The target is an archaeal uroporphyrinogen decarboxylase (URO-D) domain-containing protein.

Target sequence: MSPRDRLLRSLACKEVDRPAVAGMTTAATTELMDYCGAAWPEVHTNAKLMTKLGLAMYPFVGLESCRIPYCLTYEVEALGCKVDLGKKNSTPMVKSNPFYDRIDEDLVLPKREEVATLARNKVILDAARDMKAEAGDMLPTIVGVTGPFTIAGHLVGVDNLLLWIITEPEKAHKIVKFAAEYERMWLQEVEKLHIDLIQMSEPSASWDMINPDWFDEFAGPYVKRAFSGLEDTKKVLHICGNMVPMLEQMIATGADGLSIEEKSDPYKAVEIVDGRAALVGNVGVVKPLLQGTPEEVRQAALRSVDAGFNIISAGCGLSALIKKENLQAMVDAVKSLPPRRR

Starting minibinder sequence: MLDEVLEIIIEVLEDYGASKEMIDDIREVFSRLIKYHERENGSDIEDERKFSRSLIKMLYKVLKKYKVDKDPEEVVDDIEEKIDELFDEFS

Computed backbone of the complex, before any changes:
């Protein structure tokens, strides 16, 4: 069973020889960059370097995926946010919220035919195409995208968006809808790549930020709207924090897989989700991947397996300083499992 | 400091007779904004003082939206005075 076949069957909650082990969220470290000769920040604007880094985890530690890009900023950059691309050891950051003062205007989406070339979009499409061409028969190809609620937060400021939920909900709906329609058009471009899946990140829709009722009104329907830009491409929804209280909300978006971190109890997550979506995660990024020992990492990976996770991965985007030996320990723990008979 | 700022806001709102629904909404939004701010900026006193002013401006918008018998400016002024006293003790 190839890594690609294993991951796709795992997303469908079908029988596999063992759980998949993948870089589902941002999957790069400074040691990986040194290994392959492609590093942040240059990677973010160069398709050849992005392809090189996106392919590197498999030869580096045996991680069974190819994933790009490495930020949650390129959609909002295309919509007019200023972005600081960061350094070798840090990801890009949004530096402006240009839609706050414009919320009462008619918000104009980019034309559908322009989407492929806005900001860094062409770099991402070219890198995804090259990555699929090189490894797509063997390895699953993954493109990371940002959810509409988080995009809206960048466009107007997260604090302003959250306040609008209670003071001016029509403005909250307006900006999240605008973000969702843009993201839908972007996902229509991604669909043309015929890659295996997208991974959507919605950190601003975490239970830390909004409650289930607010998710049901202001996030979930718009995530679902954005997903409607895809036909065959699979969808993994990632949300940081303790998402156990929000798993019903995540399922309702129509995601094929739910990616969660170690703050979510993996046994409760499996019980609640009950096969309605694949579970992805939930090895802790700070502990044990960054700060722990290889044995602690091995035990965390096996805990996710024992709970019933379909795809084992870091629970969130990797810290750039995670060492090779800890990534190797996670991968080896999963690959050393005896073959499943069921 | 920001947890104490929130409790000052809630106590004054209760003293001014704000509805339970309004109190619950303020607590839920502002506690999340405080956690988000602390995650992004740490707990530097000057940054917390600046953020407290932003919370007060947001509160004023909430008070204008809700039909309360009290003057929103009077409520905000009372809260500002108590918050300024809190931060002045630690400056």
């Amino acid at each position: 069973m190839s890594p690609r076949d294993r991951l796709l069957r795992s997303l469908a909650c079908k029988e596999v020889d063992r759980p998949a082990v993948a870089g589902m969220t941002t999957a790069a470290t400074t040691e990986l960059m040194d290994y392959c000769g492609a590093a942040w920040p240059e990677v973010h604007t160069n398709a050849k370097l992005m392809t090189k880094l996106g392919l590197a985890m498999y030869p580096f530690v045996g991680l069974e995926s190819c994933r790009i890009p490495y930020c949650l900023t390129y959609e909002v950059e295309a919509l007019g946010c200023k972005v600081d691309l960061g350094k070798k050891n840090s990801t890009p950051m949004v530096k402006s919220n240009p839609f706050y003062d414009r919320i009462d205007e008619d918000l104009v989406l980019p034309k559908r035919e322009e989407v492929a070339t806005l900001a860094r979009n062409k770099v991402i499409l070219d890198a995804a195409r090259d990555m699929k061409a090189e490894a797509g028969d063997m390895l699953p190809t993954i493109v990371g995208v940002t959810g509409p609620f988080t995009i809206a937060g960048h466009l107007v400021g997260v604090d302003n968006l959250l306040l609008w939920i209670i003071t001016e909900p029509e403005k909250a709906h307006k900006i999240v809808k605008f973000a969702a329609e843009y993201e839908r058009m972007w996902l229509q471009e991604v669909e043309k790549l015929h890659i295996d899946l997208i991974q959507m990140s919605e950190p601003s829709a975490s239970w830390d930020m909004i409650n289930p009722d607010w998710f049901d009104e202001f996030a979930g329907p718009y995530v679902k709207r954005a997903f409607s830009g895809l036909e065959d491409t699979k969808k993994v929804l990632h949300i940081c924090g303790n998402m156990v209280p929000m798993l019903e909300q995540m399922i309702a978006t129509g995601a094929d897989g739910l990616s969660i971190e170690e703050k979510s109890d993996p046994y409760k997550a499996v019980e609640i989700v009950d096969g309605r979506a694949a579970l992805v995660g939930n090895v802790g990024v700070v502990k044990p991947l960054l700060q722990g020992t290889p044995e602690e990492v091995r035990q965390a990976a096996l805990r996710s397996v024992d709970a019933g996770f379909n795809i084992i991965s870091a629970g969130c985007g990797l810290s750039a300083l995670i060492k090779k030996e800890n990534l190797q320990a996670m991968v080896d723990a999963v690959k050393s499992l005896p073959p499943r008979r069921r | 400091m920001l947890d104490e700022v929130l409790e000052i806001i809630i106590e004054v709102l209760e003293d001014y007779g704000a509805s339970k629904e309004m109190i619950d909404d303020i607590r839920e939004v502002f506690s999340r904004l405080i956690k988000y701010h602390e995650r992004e900026n740490g707990s530097d006193i000057e940054d917390e003082r600046k953020f407290s002013r932003s919370l007060i401006k947001m509160l004023y918008k909430v008070l204008k939206k809700y039909k309360v018998d009290k003057d929103p400016e009077e409520v905000v002024d009372d809260i500002e005075e108590k918050i300024d006293e809190l931060f002045d003790e630690f400056s």

However believable, the structures and binding effects described here are computed, not measured.

What happens when the binder's third helix takes K to Y at position 61 and K to G at position 65? K61 hydrogen-bonds to target Y100, while K65 rests against target T167 and hydrogen-bonds to its backbone. Predicted affinity falls sharply, and the starting design remains the current lead. The variant cannot be placed reliably on the target. Lost hydrogen bonds or glycine's tendency to loosen a helix could be responsible.

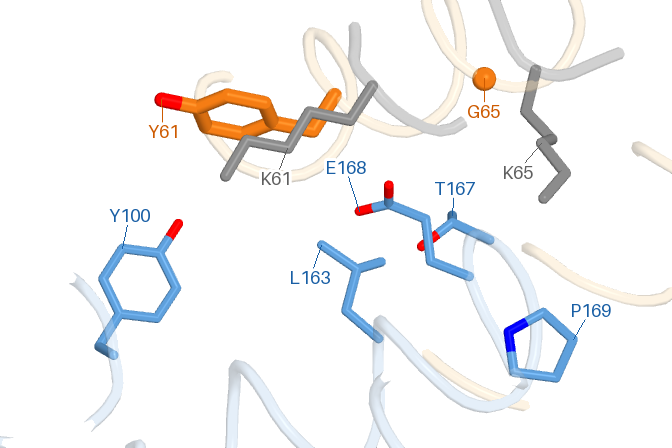
K to Y at position 61 and K to G at position 65, with old side chains gray, new ones orange, and target residues, including Y100 and T167, blue. Dashes in these pictures mark polar contacts in a single prediction; the description keeps to bonds found in a majority of the models.

How about L to K at position 33, in the second helix, with K to R at position 65? L33 lies against target D159 and L162, and K65 holds target T167. The pair is computed to be strongly unfavorable, with no dependable binding arrangement. Burying a charge where leucine sat is a plausible cost, though the arginine may contribute.

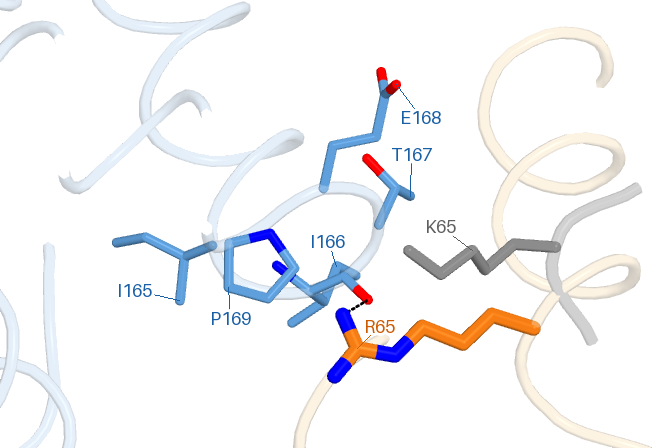
K to R at position 65, near target I166, T167 and E168.

What does E to W at position 28 do alone? This second-helix glutamate hydrogen-bonds to target N211 and touches target W214. Predicted affinity is essentially unchanged, so the swap is not kept. The tryptophan meets target W207, I210, N211 and W214 and hydrogen-bonds to the backbone of target M209. However, binder R32 loses its hydrogen bond to the target's W207 backbone and its contact with I210, so gains and losses may cancel.

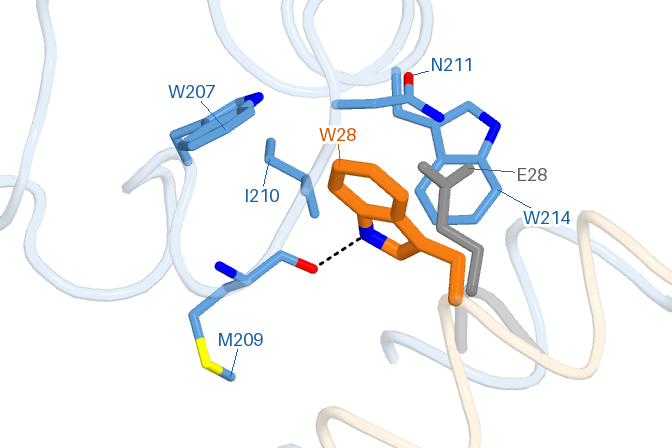
E to W at position 28, among target W207, M209, I210, N211 and W214.

What if L to N at position 33 accompanies K to L at position 61? The leucine touches target D159 and L162, and the lysine bonds to target Y100. Predicted affinity falls steeply, and the modelled placement becomes uncertain. The variant makes a nonpolar contact polar and removes a hydrogen-bond donor elsewhere, either of which could matter.

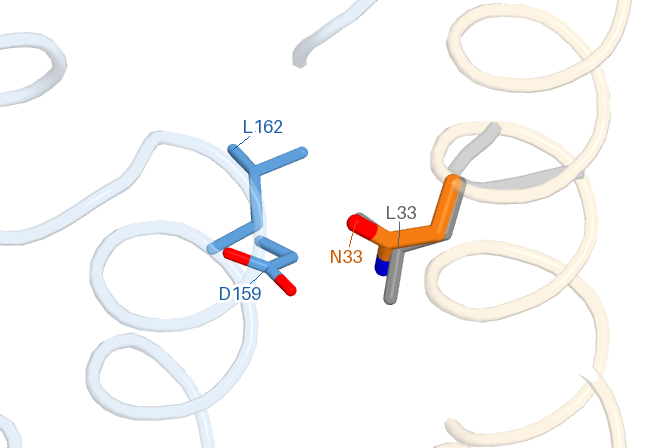
L to N at position 33, overlaid on the earlier design's pose beside target D159 and L162.

How does the binder respond to D to L at position 25 and K to H at position 65? D25, in the second helix, sits against target I166, and K65 reaches target T167. This combination is computed to be unfavorable. The variant has no trustworthy bound structure to show why, though histidine may be too short to stand in for lysine.

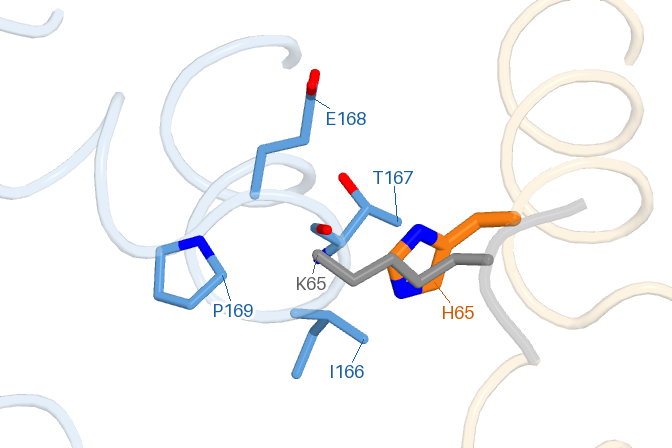
K to H at position 65, with target I166, T167 and E168.

What follows from V to A at position 29 and K to G at position 67? V29, in the second helix, nestles among target L162, I166 and W214, whereas the binder's loop residue K67 has no lasting target contact. Predicted affinity falls. Alanine only grazes I166 and W214, and the glycine finds no steady partner. An underfilled hydrophobic patch is the likely reason, although a floppier loop cannot be excluded.

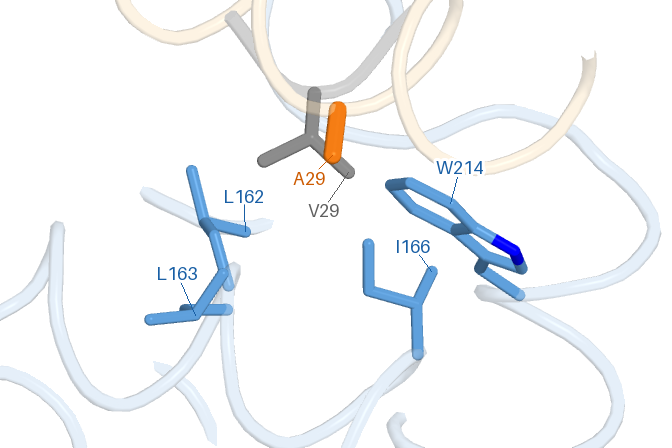
V to A at position 29, facing target L162, L163, I166 and W214.

What if two second-helix charges trade places, with E to R at position 28 and R to E at position 32? E28 engages target N211 and W214, while R32 bonds to the target's W207 backbone and lies along M209 and I210. The exchange is computed to be highly unfavorable, leaving no convincing bound structure. Glutamate cannot donate a hydrogen bond to a backbone carbonyl as arginine can, which may be part of the cause.

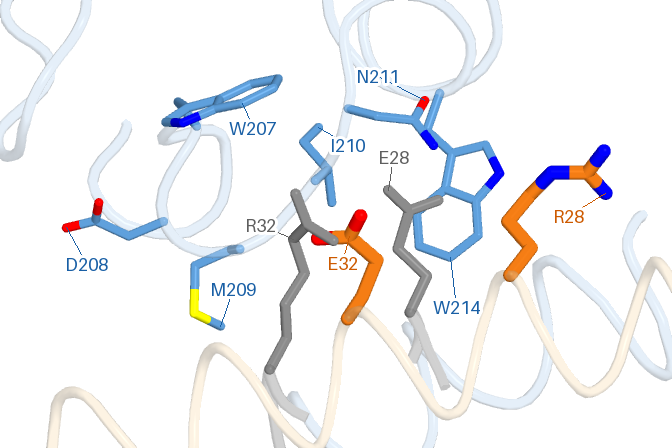
E to R at position 28 and R to E at position 32, beside target W207 through N211 and W214.

How do R to K at position 32 and M to L at position 58 fare? R32 contacts target W207, M209 and I210, and M58, in the third helix, leans on target D159 and L163. Predicted affinity falls, and the binder's position is unresolved. Both swaps preserve general chemical character, so side-chain shape or arginine's broader hydrogen bonding may count.

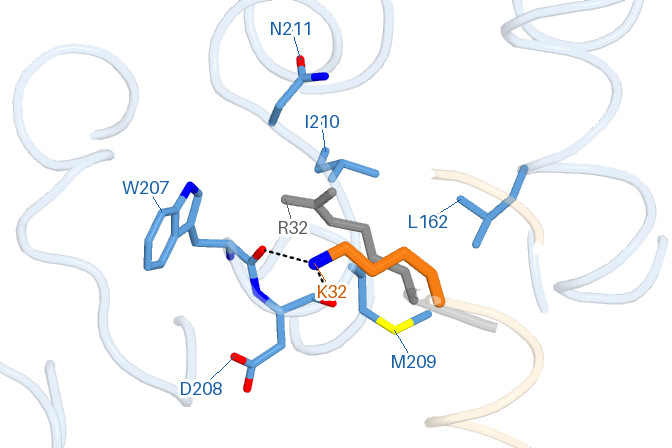
R to K at position 32, with target W207, D208, M209 and I210.

What comes of N to Y at position 41 with M to K at position 58? N41, in the second helix, has no regular target partner, while M58 touches target D159 and L163. Predicted affinity holds about level, and the current lead stays. Y41 also makes no lasting contact. K58 keeps methionine's neighbors and adds a salt bridge to D159, whose benefit may be offset by stripping water from the charges.

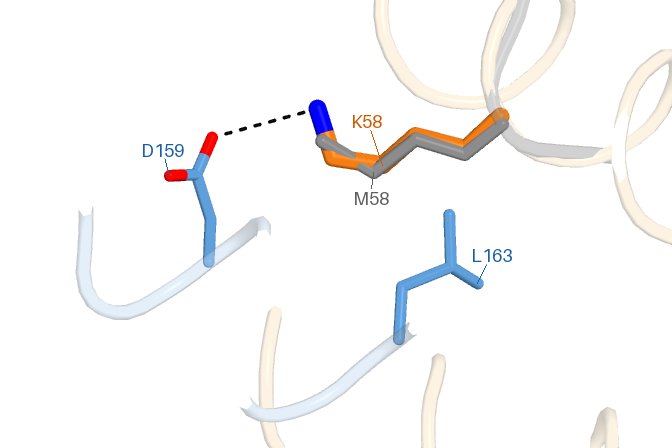
M to K at position 58, next to target D159 and L163.

What about L to I at position 33, where leucine meets target D159 and L162? Predicted affinity rises, and this variant becomes the current lead. Isoleucine touches the same residues, so the contacts do not explain the gain. Its branch nearer the backbone may simply fit the space better.

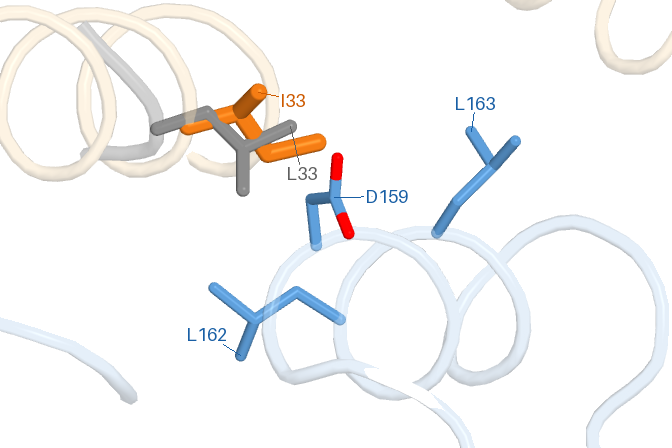
L to I at position 33, near target D159, L162 and L163.

With I33 in place, what is the effect of E to N at position 28 and V to K at position 62? E28 hydrogen-bonds to target N211 and rests on target W214, while V62, in the third helix, presses against target T167. Predicted affinity falls a long way, and neither swap is kept. With no reliable placement, the cause is open. Asparagine may lack glutamate's reach, or a long, charged lysine may crowd a spot that suits compact valine.

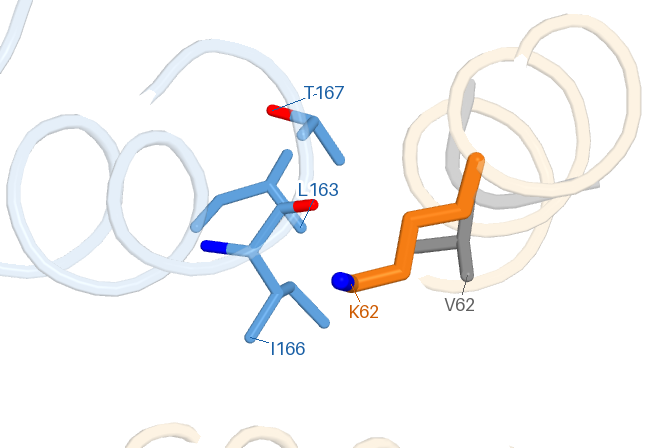
V to K at position 62, overlaid on the earlier design's pose beside target L163, I166 and T167.

What do Y to H at position 36 and K to R at position 61 do? Y36, in the second helix, rests on target V158 and M209, and K61 now only brushes target Y100, L163 and T167. The pair is computed to be favorable, and both swaps join the current lead. H36 keeps tyrosine's partners, R61 hydrogen-bonds to target N160 and lies against target L163, and binder V29 regains contact with target L162. Arginine's reach is a plausible explanation, but neither swap is tested alone.

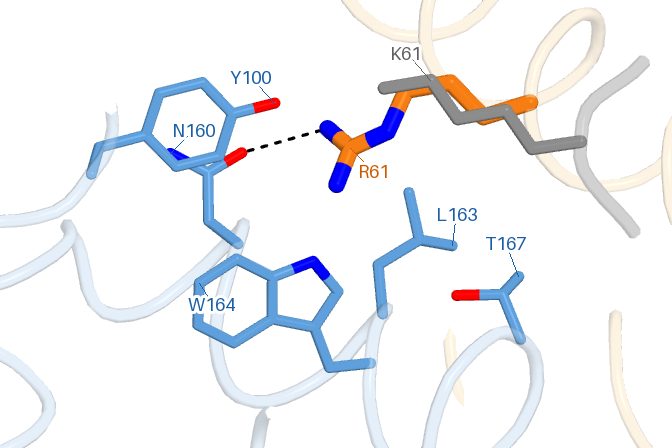
K to R at position 61, among target Y100, N160, L163, W164 and T167.

How does F to M at position 51 turn out? This third-helix phenylalanine makes only glancing contact with target D159. The swap is computed to be unfavorable, so F51 stays. Methionine brushes D159 just as lightly, and the contacts offer no explanation. The aromatic ring may help support the binder's own fold.

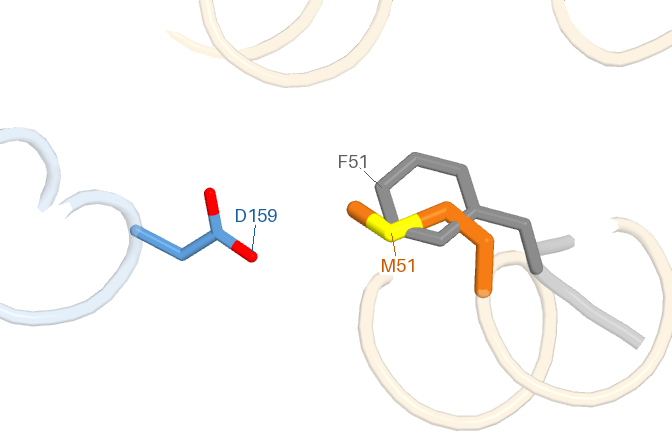
F to M at position 51, near target D159.

What if I to V at position 26 comes with Y to R at position 66? I26, in the second helix, and Y66, in the loop after the third, both just skim target I166. Predicted affinity rises, and the current lead takes both swaps. V26 still only grazes I166, but R66 hydrogen-bonds to that residue's backbone. The new bond is a likely contributor, though a benefit from the smaller valine remains possible.

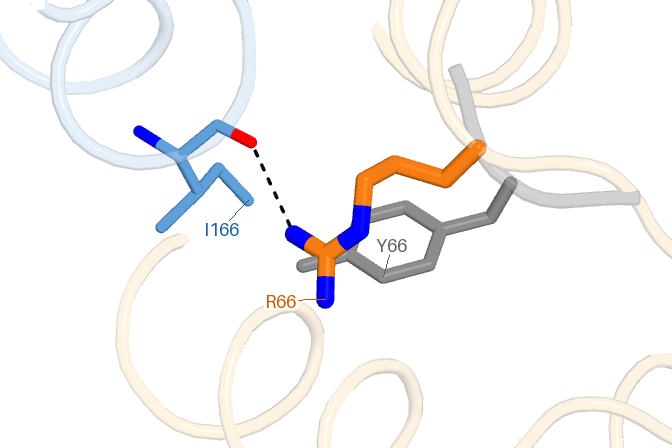
Y to R at position 66, beside target I166.

What results from V to Q at position 62 and R to K at position 66? V62 sits against target T167, and R66 bonds to the backbone of target I166. Together they are computed to be very unfavorable, and the current lead is unchanged. No credible bound arrangement emerges. Glutamine, like the earlier lysine at position 62, may be too long and polar there, and lysine at position 66 may fail to keep arginine's hydrogen bond.

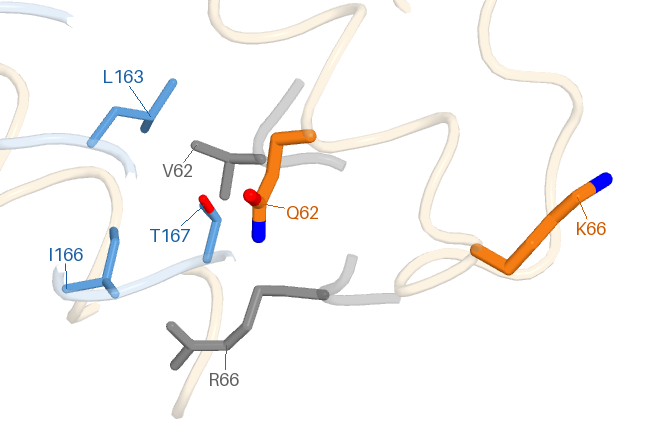
V to Q at position 62 and R to K at position 66, with target L163, I166 and T167.

The best design overall carries I to V at position 26, L to I at position 33, Y to H at position 36, K to R at position 61 and Y to R at position 66. Its predicted affinity is far above that of the starting design, and its interface is modelled with confidence.

Final minibinder sequence: MLDEVLEIIIEVLEDYGASKEMIDDVREVFSRIIKHHERENGSDIEDERKFSRSLIKMLYRVLKKRKVDKDPEEVVDDIEEKIDELFDEFS

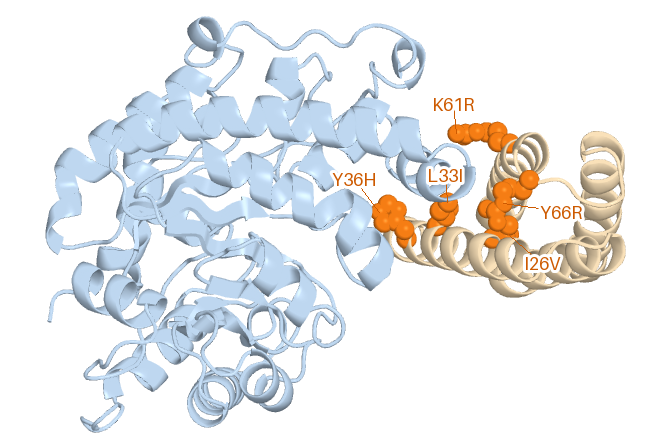
The whole final complex, with the target pale blue, the binder pale orange and the side chains that differ from the start as orange spheres.

Against this target, the predictions favor two helices that lay nonpolar side chains over the patch around target L162, L163, I166 and W214. Binder V29 touches all four in the final model, F30 and M58 meet target L163, and V62 rests on neighboring T167. Compact, branched residues appear to suit this area, with valine at positions 29 and 62 and isoleucine in preference to leucine at 33. Position 58 seems to accept a long, unbranched chain, either methionine or lysine.

Around that patch, the predictions favor long polar side chains, especially arginine. R32 hydrogen-bonds to the backbone of target W207 and M209, R61 to target Y100 and N160, and R66 to the backbone of target I166. Binder K35 and R39 form salt bridges with target D208, as K65 does with target E168. E28 bonds to target N211, although tryptophan does about as well there, and H36 covers target M209.

The variants computed to be unfavorable suggest avoiding polar or charged residues at positions 33 and 62, alanine at 29, reversed charges at 28 and 32, lysine in place of arginine at 32 or 66, tyrosine or leucine at 61, and replacement of K65. Each of these warnings comes from paired swaps, so the individual blame is uncertain. Methionine at position 51 lowers predicted affinity by itself, which argues for keeping that phenylalanine even though it hardly meets the target.